The target is a DUF4123 domain-containing protein from Oxalobacteraceae, and the sequence below may be one domain of it.

Target sequence: MNYGVDPHHPDLLGQIEATLAALTEKHPDLITTLLINGTFDDELASEFFMQSKGLRTGVVSLYENSVLSGLEECAPFLLTAEMTRLPRLLARSQGVPMFSLLQSTLTIHALQRHFSAFLQVRTPSDGLCFPLRFSDAMCSQNILRCLNDAQRIKFCSGFTAWHLVNRGGTLTTIEGTCFNATSYTPPIVSADNAIDITDKQYARLIHGGEAAYLLCHFARTVPALVTGAPLSIKYTMITSMLAAMDRRDIMDDTERRDLLSHALRMSDRERAVAMLDAAQQHGTKIAIQRFT

The binder is a minibinder of 88 residues, built from short helices.

Starting design: MEKIREKLKEDPSDEEIEEIIAEEGDPDKFSDEELDEIGEGFLAFLSKLYGGEITLREAKSLAKFFLKNPKKLQKSEEVRKFFKEYFR

Folding the sequences together gives this model.
């Protein structure tokens, strides 16, 4: 299965240890909690689901006692951090965006309650009510970009730092604001465990996911377009080309995919951009014929 | 699933679609192969929504979830439309 991520950097475990230690030195009462997306490994998900049903296990399901409790086989799980577990979990998460870490003054159960407010998104016009995939490390930054300021502030108020493994196999940190558990105010949890987003926010969420969608699409259908370089590099190339299409008002899904497939075959980025200029001026069909 | 397809050929209303799925669409009665087929179809639909990194396993679980919870179908026109088209 191709998830559009590089192998872990060889120093990733050392990066994790150094990052956690640096923040804990400044704030000694931080608790480290692991966030694991259970959809990516059915063996681990089964193990964690069974453990979450036991008392005092240090494993909780984010879907437990929620409207998504029927999906617990694919749930995000919170685990108390045990450093002896990390090598196994890092090995299982190679090439898979299932792993991140939280540092917070909140306990694992308080984190469960915090995130229970954000399990789904709901739109007013379509009636869409779908899981919000914040535990997928490749979706997290797109999700945060699409939330409004109040929603983002509230989401990030549950943790001090959220450390994700990025597409390049290294750590990226999202800063939060939870430095004192006694000043923490839990979010309001709706009956649907959902945040309300506008149709514009929803459209932005879909648009921000296009690069990952096309990378995975080409990996399945025309692998040659996305092999020969690290997937993180291909993702950046695709994102750059899609942004260039946005600036040229090239918005049709089929045209974007066609132009992108030809651009990925080109060795010269300047030639690919010239093709987009031609597509803006003369149409996609003529641009492809002229440059291929 | 064949019985669902037969009933959907009669061009039912949205409420009738929900009743058909509630009566005939119990995923606990589907074979593993039938669930894989539904999951692969739903994966294509969901990949557009989630940016292409959703797993087949997650797509299967979501499809089963909606089939077991017809009232949640009422909350999502796009999911109802998918199942109507999938079973045609």
């Amino acid at each position: 299965m191709n998830y559009g991520v590089d192998p872990h950097h060889p120093d990733l475990l050392g990066q994790i240890e150094a990052t956690l230690a640096a923040l804990t030195e400044k704030h000694p009462d931080l608790i480290t909690t692991l966030l694991i997306n259970g959809t990516f490994d059915d063996e681990l998900a089964s193990e964690f689901f069974m453990q979450s049903k036991g008392l005092r296990t240090g494993v909780v399901s984010l879907y437990e006692n929620s409207v998504l409790s029927g999906l617990e086989e694919c749930a995000p799980f919170l685990l108390t951090a045990e450093m002896t577990r990390l090598p196994r979990l890092l090995a299982r998460s190679q090439g898979v965006p299932m792993f991140s870490l939280l540092q917070s003054t909140l306990t694992i159960h308080a984190l469960q309650r915090h995130f229970s407010a954000f399990l789904q998104v709901r739109t007013p016009s379509d009636g869409l009510c779908f899981p919000l995939r914040f535990s997928d490390a490749m979706c997290s930054q797109n999700i945060l970009r699409c939330l409004n300021d109040a929603q983002r502030i509230k989401f990030c108020s549950g943790f001090t730092a959220w450390h994700l493994v990025n597409r390049g196999g290294t750590l990226t940190t999202i800063e939060g604001t939870c430095f004192n558990a006694t000043s923490y105010t839990p979010p309001i949890v709706s009956a649907d465990n959902a945040i309300d987003i506008t149709d514009k926010q929803y459209a932005r969420l879909i648009h921000g996911g296009e690069a990952a969608y096309l990378l995975c699409h080409f990996a399945r259908t025309v692998p040659a377009l996305v092999t020969g370089a690290p997937l993180s590099i291909k993702y950046t190339m695709i994102t750059s080309m899609l942004a260039a299409m946005d600036r040229r008002d090239i918005m049709d899904d089929t045209e974007r995919r066609d132009l992108l497939s030809h651009a990925l075959r080109m060795s010269d980025r300047e030639r690919a951009v010239a093709m987009l200029d031609a597509a803006q001026q003369h149409g996609t069909k003529i641009a492809i014929q002229r440059f291929t | 699933m064949e019985k669902i397809r037969e009933k959907l050929k009669e061009d039912p209303s949205d409420e009738e679609i929900e009743e058909i799925i509630a009566e005939e669409g119990d995923p606990d009665k589907f074979s593993d192969e039938e669930l894989d087929e539904i999951g692969e179809g739903f994966l294509a639909f969901l990949s557009k929504l989630y940016g292409g990194e959703i797993t087949l396993r997650e797509a299967k679980s979501l499809a089963k979830f909606f089939l077991k919870n017809p009232k949640k179908l009422q909350k999502s026109e796009e999911v109802r439309k998918f199942f109507k088209e999938y079973f045609r």

The binder sits on a mixed surface of the target. A greasy strip runs through Leu68, Leu71, Leu128, Phe130 and Pro131. Around it lie acidic residues (Asp42, Glu73, Asp126, Asp136), two arginines (Arg133 and Arg220) and an exposed tyrosine, Tyr213. In the starting design, helix 3 of the binder covered Phe130, Tyr202 and Tyr213, and the loop after it ran past Arg133. Helix 4 reached Thr39, Asp42 and Glu73 through Arg57, and set Leu62 and Phe65 against the leucines. The start of helix 6 lay near Asp126 and Leu128.

The structures are computed, and so are the outcomes: each reflects how a structure prediction model scored the interface, and no experiment has confirmed any of them. Each step below altered the best design so far, called the template.

The first step made three substitutions: serine 47 to alanine, threonine 55 to serine and arginine 57 to glutamate. Together they were predicted to impair binding, so the template stayed as it was. In the template, Ser47 lay against the target's Tyr213, Thr55 touched Tyr3 and Phe40 and hydrogen-bonded to Thr39, and the Arg57 side chain hydrogen-bonded to the backbone of Gly38, Thr39 and Glu73. The model could not place the new side chains reliably. A likely factor is charge, since glutamate 57 would sit near the target's Asp42 and Glu73.

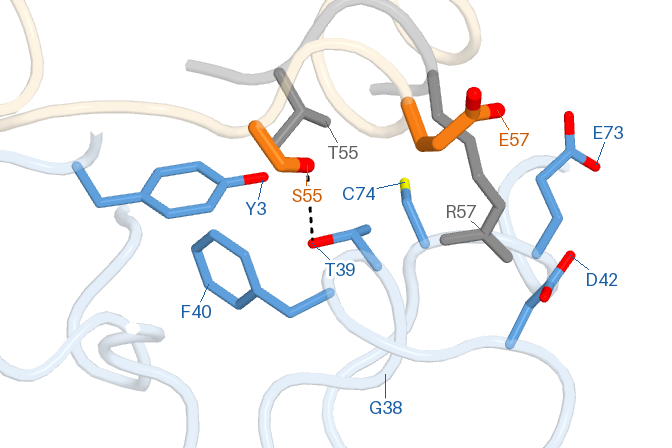
Close-up of arginine 57 to glutamate and threonine 55 to serine, old side chains in gray and new ones in orange, with target residues including Thr39, Asp42 and Glu73 in blue. Only one of the repeated predictions is pictured each time, with dashes for its possible hydrogen bonds; only those that persist from model to model count as bonds in the text.

The second step changed leucine 49 to isoleucine, on helix 3, and glutamate 58 to leucine, on helix 4. The pair was predicted to be harmful, and the template was kept. Leu49 had rested on the target's Phe130 and Tyr202, while Glu58 formed a salt bridge with Arg133. No trustworthy contacts could be read for either replacement. Leucine carries no charge to offer Arg133, which may account for part of the loss.

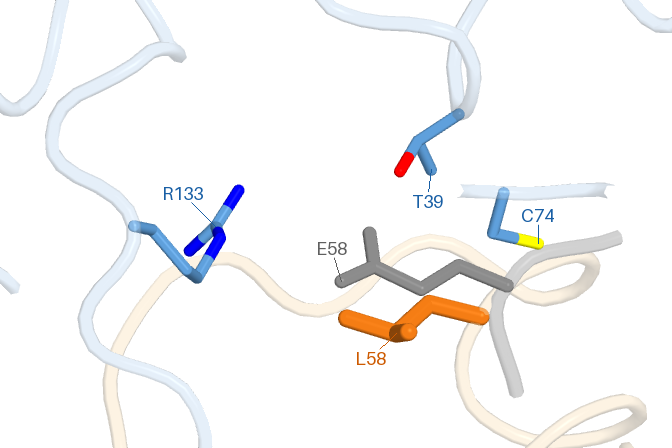
Close-up of glutamate 58 to leucine, with the target's Thr39, Cys74 and Arg133.

Next came arginine 57 to asparagine together with phenylalanine 65 to tyrosine, both on helix 4. This step, too, was predicted to impair binding, and neither substitution was carried forward. Phe65 had been buried against the target's Leu68, Gly70 and Leu71, and Arg57 held its hydrogen bonds to the target backbone. The new poses were uncertain. Asparagine is shorter than arginine and uncharged, so it probably could not replace it beside Asp42 and Glu73.

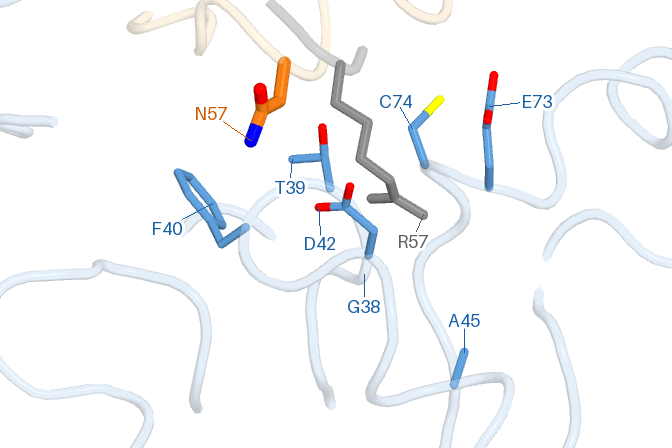
Close-up of arginine 57 to asparagine, with target residues including Gly38, Thr39, Asp42 and Glu73.

The fourth step put aromatic rings on helix 4: arginine 57 to phenylalanine and serine 61 to tyrosine. The prediction was again harmful, and the template did not change. Ser61 had made a hydrogen bond to the target's Glu73, close to where Arg57 was anchored. The model gave no dependable position for either ring. Phenylalanine has neither charge nor hydrogen-bonding groups in its side chain, a plausible handicap in this polar, acidic corner.

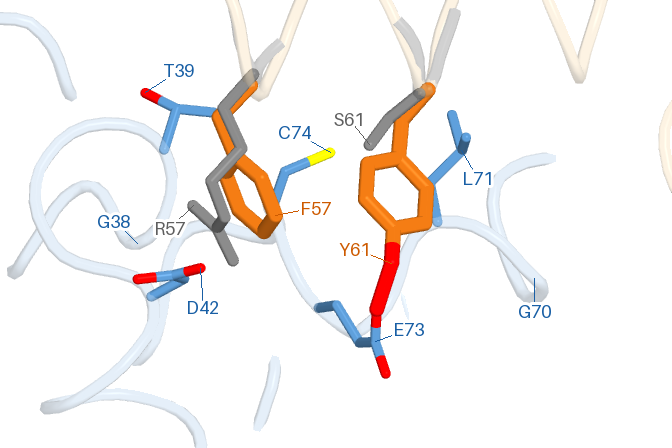
Close-up of arginine 57 to phenylalanine and serine 61 to tyrosine, with target residues including Thr39, Asp42, Leu71 and Glu73.

Step five paired leucine 49 to tryptophan with leucine 62 to lysine. Binding was predicted to suffer, and the template held. Leu62 had filled a greasy spot between the target's Leu71 and Pro131, while Leu49 covered Phe130 and Tyr202. Neither new side chain was placed with confidence. Lysine's charge is a poor match for Leu71 and Pro131, though the much larger tryptophan may have contributed as well.

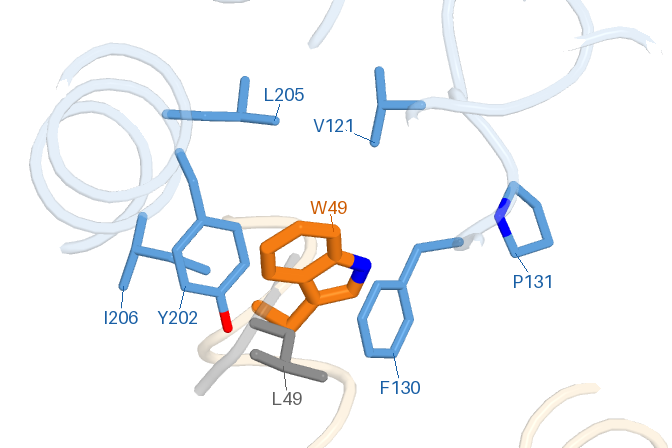
Close-up of leucine 49 to tryptophan, with target residues including Phe130, Pro131, Tyr202 and Leu205.

The sixth step worked on the loop after helix 3, changing tyrosine 50 to methionine and glutamate 53 to proline. This was predicted to improve binding, and both substitutions entered the template. Tyr50 had hydrogen-bonded to the backbone of the target's Pro131; Met50 gave that up and lay across Phe130, Pro131 and Arg133. Glu53 had a salt bridge with Arg167 but also sat near Asp136, a like charge. Pro53 kept its backbone hydrogen bond to Arg133 and settled on Ala212 and Cys216. Trading charged and polar groups for greasier ones plausibly suited this stretch, but the two effects cannot be separated.

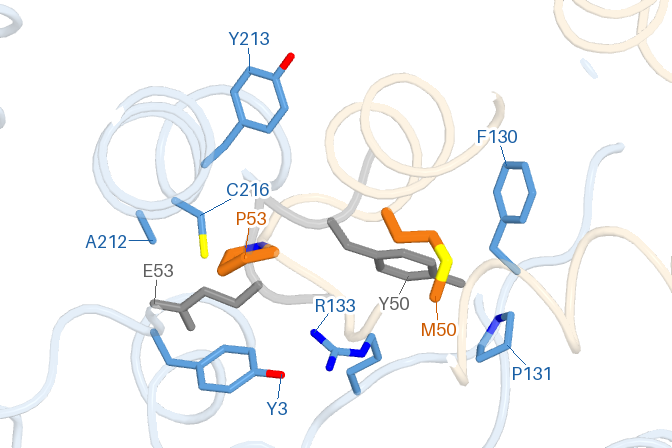
Close-up of glutamate 53 to proline and tyrosine 50 to methionine, with target residues including Phe130, Pro131, Arg133, Ala212 and Cys216.

The next step combined lysine 48 to alanine, serine 61 to arginine and phenylalanine 66 to tyrosine. It was predicted to be strongly harmful, and the template was retained. Lys48 had lain on the target's Tyr213 and bridged to Asp253, Ser61 was hydrogen-bonded to Glu73, and Phe66 only grazed Leu128. None of the three replacements had a reliable pose. Alanine cannot replace lysine's charge near Asp253, which may be one cause among several.

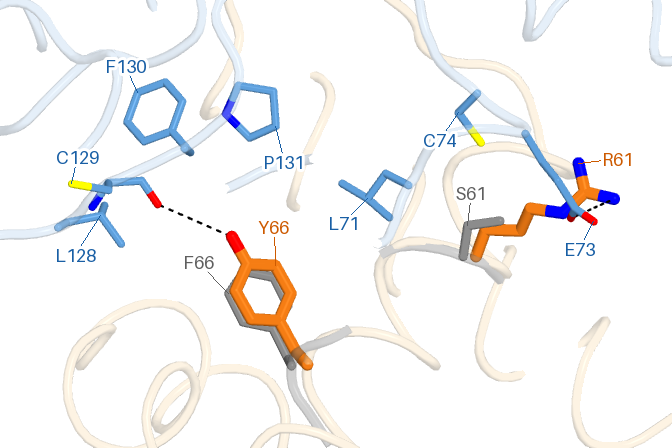
Close-up of serine 61 to arginine and phenylalanine 66 to tyrosine, with target residues including Glu73, Leu128, Cys129 and Phe130.

Step eight changed glutamine 74 to alanine, lysine 75 to glutamate and valine 79 to leucine. The trio was predicted to be helpful and became part of the template. The contacts say little about why. Position 74 touched nothing steadily before or after, Lys75 lost only a passing contact with the target's Asp126, and residue 79 stayed on Leu128. Leucine is larger than valine and may cover Leu128 better, but that is a guess.

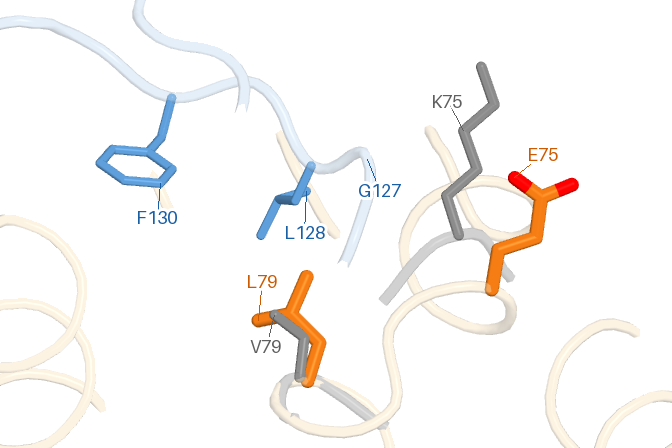
Close-up of valine 79 to leucine and lysine 75 to glutamate, with the target's Gly127, Leu128 and Phe130.

In step nine, alanine 44 became aspartate and isoleucine 54 became valine. The prediction was an improvement, so both were carried forward. Ala44, on helix 3, had hardly met the target's Tyr213; Asp44 lay firmly against it and formed a salt bridge with Arg220. Val54, in the loop, had a looser hold on Arg133 than Ile54 did. The new opposite-charge pair is the likelier source of the gain, although the step did not test it alone.

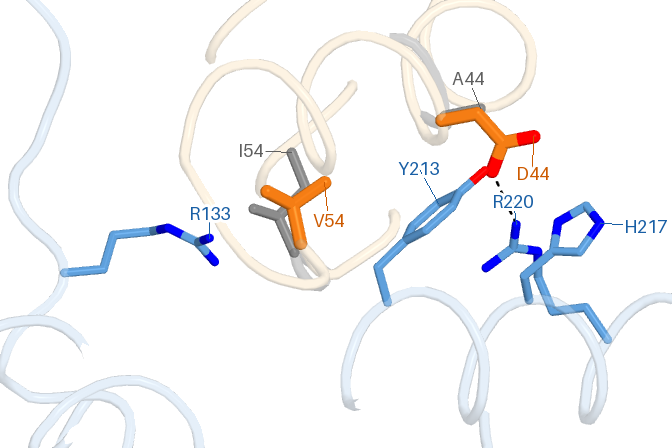
Close-up of alanine 44 to aspartate and isoleucine 54 to valine, with the target's Arg133, Tyr213, His217 and Arg220.

The tenth step tried methionine 50 to tyrosine, arginine 57 to lysine and serine 76 to valine. Binding was predicted to be much impaired, and the template stood. Tyr50 touched Phe130, Pro131 and Arg133 on the target. Lys57 even gained a salt bridge with Asp42, but it lost the hydrogen bond to the backbone of Thr39. Val76 moved onto Leu128 and gave up Ser76's hydrogen bond to Asp126, while Leu79 lost its hold on Leu128. Valine's side chain cannot form that hydrogen bond, one possible reason among three changes.

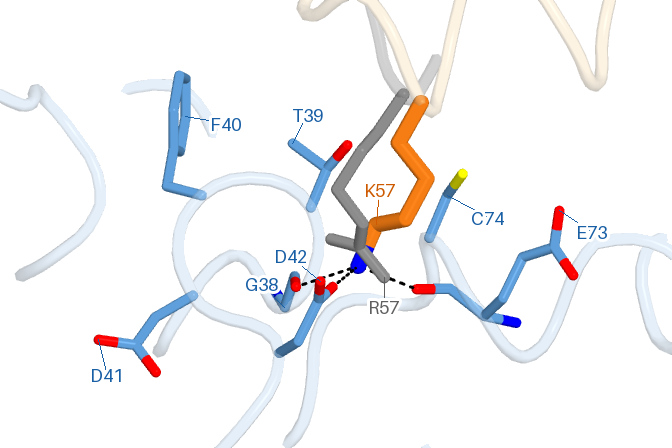
Close-up of arginine 57 to lysine, with target residues including Gly38, Thr39, Asp42 and Glu73.

Step eleven made leucine 46 to alanine, leucine 49 to valine and glutamate 78 to lysine. Together they were predicted to improve binding, and all three joined the template. Position 46 had no steady contact either way. Val49 kept what Leu49 had, namely contact with the target's Leu128 and a backbone hydrogen bond to Tyr202. Glu78 had only brushed Asp126, whereas Lys78 sat against it and made a backbone hydrogen bond to it. Swapping a negative charge for a positive one beside an aspartate is a reasonable explanation, though not an isolated one.

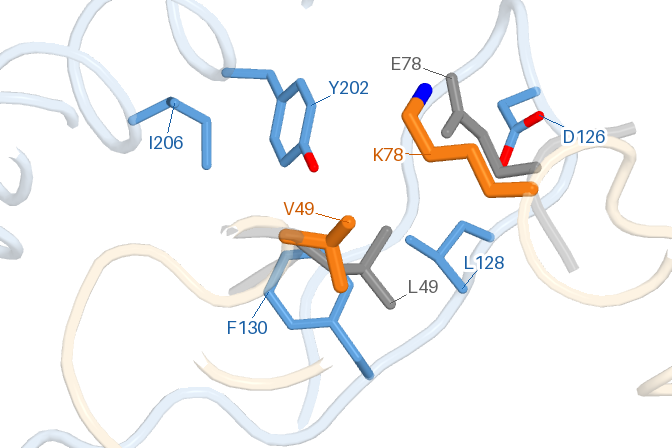
Close-up of leucine 49 to valine and glutamate 78 to lysine, with target residues including Asp126, Leu128 and Tyr202.

The twelfth step changed valine 54 to leucine and phenylalanine 66 to tyrosine, the latter seen before in a different combination. This pair was predicted to be helpful, and the template took up both. Leu54 stayed on the target's Arg133, as Val54 had. Phe66 had made only slight contact with Cys129, while the Tyr66 side chain hydrogen-bonded to that residue's backbone. That added polar contact probably helped, but leucine 54 may have contributed.

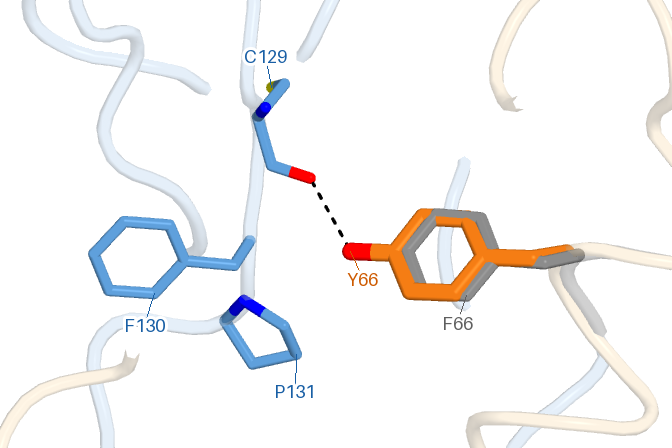
Close-up of phenylalanine 66 to tyrosine, with the target's Cys129, Phe130 and Pro131.

Then glycine 52 and glutamate 75 were both changed to tyrosine. The result was predicted to be harmful, and the template remained. Tyr52 gained plenty, touching Phe130, Arg133 and Cys139 on the target and hydrogen-bonding to the backbone of Pro131. In exchange, the backbone hydrogen bonds from positions 50 and 52 to Arg133 disappeared, and Pro53 and Leu54 lost contacts with Tyr213 and Arg133. Tyrosine is far bulkier than glycine, and probably disturbed the loop around it.

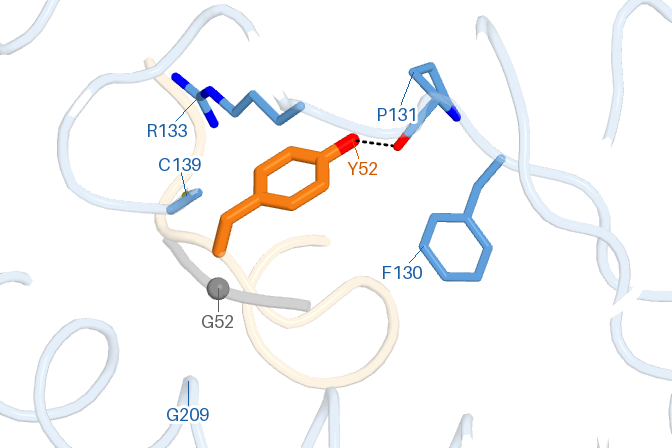
Close-up of glycine 52 to tyrosine, with target residues including Phe130, Pro131, Arg133 and Cys139.

Another step combined aspartate 44 to arginine, lysine 78 to glutamine and leucine 79 to lysine. It was predicted to be severely harmful, and nothing was carried forward. Arg44 lost Asp44's hydrogen bond to the target's Tyr213, Gln78 lost the salt bridge with Asp126, and Lys79 let go of Leu128. Each change removed a charge or greasy surface that had matched its neighbor, so the losses may well have added up.

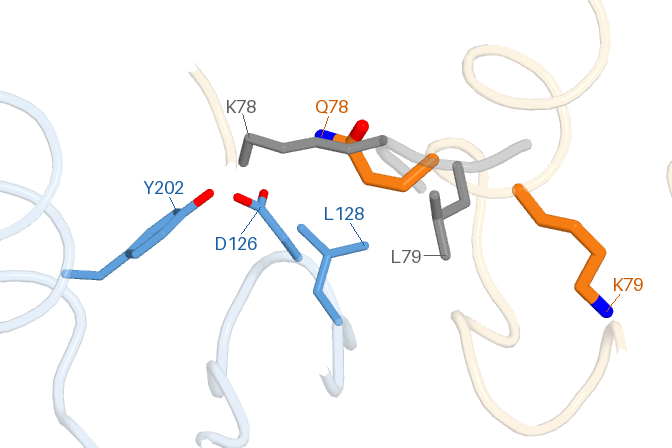
Close-up of lysine 78 to glutamine and leucine 79 to lysine, with the target's Asp126, Leu128 and Tyr202.

The following step reversed two charges on helix 5: lysine 72 to glutamate and glutamate 75 to lysine. The pair was predicted to be harmless, with no real change in either direction, and the template was left alone. Residue 72 only skimmed the target's Cys129, and residue 75 only skimmed Asp126 and Gly127, before and after. Such light contact probably leaves charge little to act on.

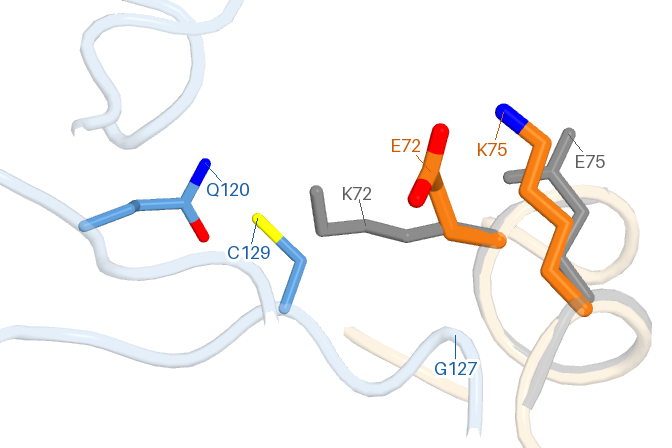
Close-up of lysine 72 to glutamate and glutamate 75 to lysine, with the target's Gln120, Gly127 and Cys129.

Two arginines came next, valine 49 to arginine and glutamate 77 to arginine. These were also predicted to be harmless, about level with the template, which did not change. Residue 49 kept its backbone hydrogen bond to the target's Tyr202. Residue 77 kept its backbone hydrogen bonds to Asp126 and exchanged a like charge for a salt bridge. The contacts do not show why that exchange brought no predicted gain; the preserved backbone bonds may matter more here.

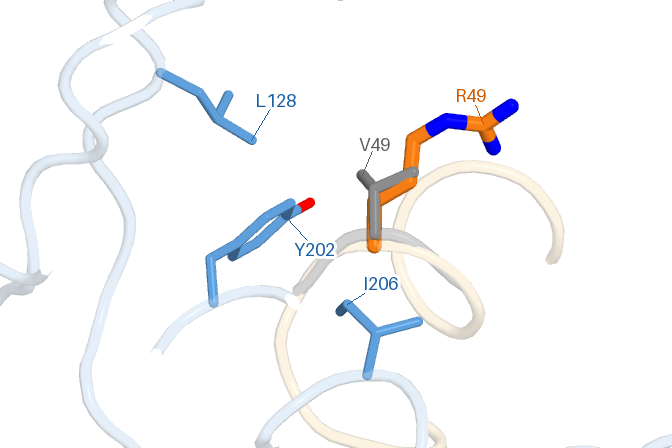
Close-up of valine 49 to arginine, with the target's Leu128, Tyr202 and Ile206.

One more step changed methionine 50 to leucine, arginine 57 to aspartate and glutamate 58 to proline. It was predicted to be highly harmful, and the template was kept. Leu50 still covered the target's Phe130 but lost the backbone hydrogen bond to Arg133. Asp57 lost every steady contact, including the hydrogen bonds to Gly38, Thr39 and Glu73, and Pro58 kept Thr39 but not Cys74. Aspartate's negative charge near Asp42 and Glu73 is a likely contributor.

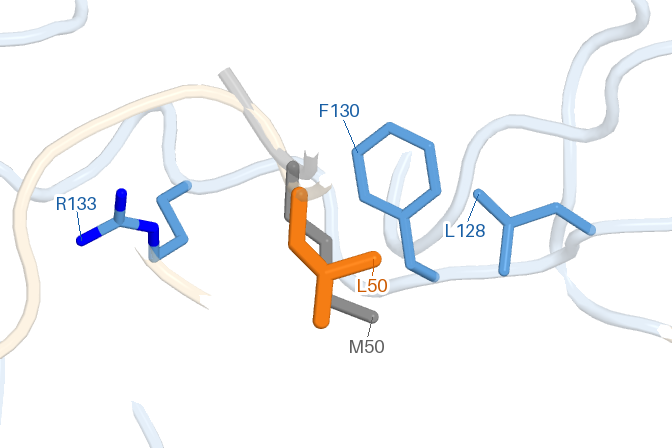
Close-up of methionine 50 to leucine, with the target's Leu128, Phe130 and Arg133.

That was the last step, and the best design overall is the template set at step twelve. It is predicted to bind far better than the starting design.

Final design: MEKIREKLKEDPSDEEIEEIIAEEGDPDKFSDEELDEIGEGFLDFASKVMGGPLTLREAKSLAKFYLKNPKKLAESEKLRKFFKEYFR

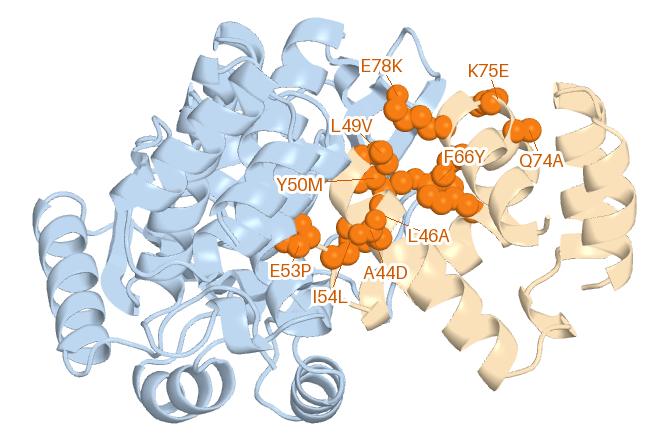
The whole final complex, target in pale blue and binder in pale orange, with the side chains that differ from the start shown as orange spheres.

What does this target want from a binder? The predictions favor arginine at 57, reaching the backbone of Gly38, Thr39 and Glu73 beside Asp42. Glutamate, asparagine, phenylalanine, lysine and aspartate all appeared there in steps that scored worse, though always with other changes. Nearby, a small polar serine at 61 and glutamate at 58 are the safer choices, with the same caveat.

The greasy strip calls for greasy side chains: leucine at 62 and 79, phenylalanine at 65 and methionine at 50. Lysine at 62 or 79 came only with losses. In the loop, glycine 52 and proline 53 go with backbone hydrogen bonds to Arg133, and bulk at 52 looks risky. Position 54 accepted isoleucine, valine and leucine.

Charge should answer charge at the edges, with aspartate at 44 near Tyr213 and Arg220, and lysine at 78 beside Asp126. Tyrosine at 66 can reach the backbone of Cys129, but it appeared in one failing combination as well as a successful one. Positions 72, 75 and 77 seem more forgiving of a charge swap, and 49 tolerated valine and arginine. Above all, the predictions favor avoiding negative charge near Asp42 and Glu73, and avoiding charge buried against the leucines.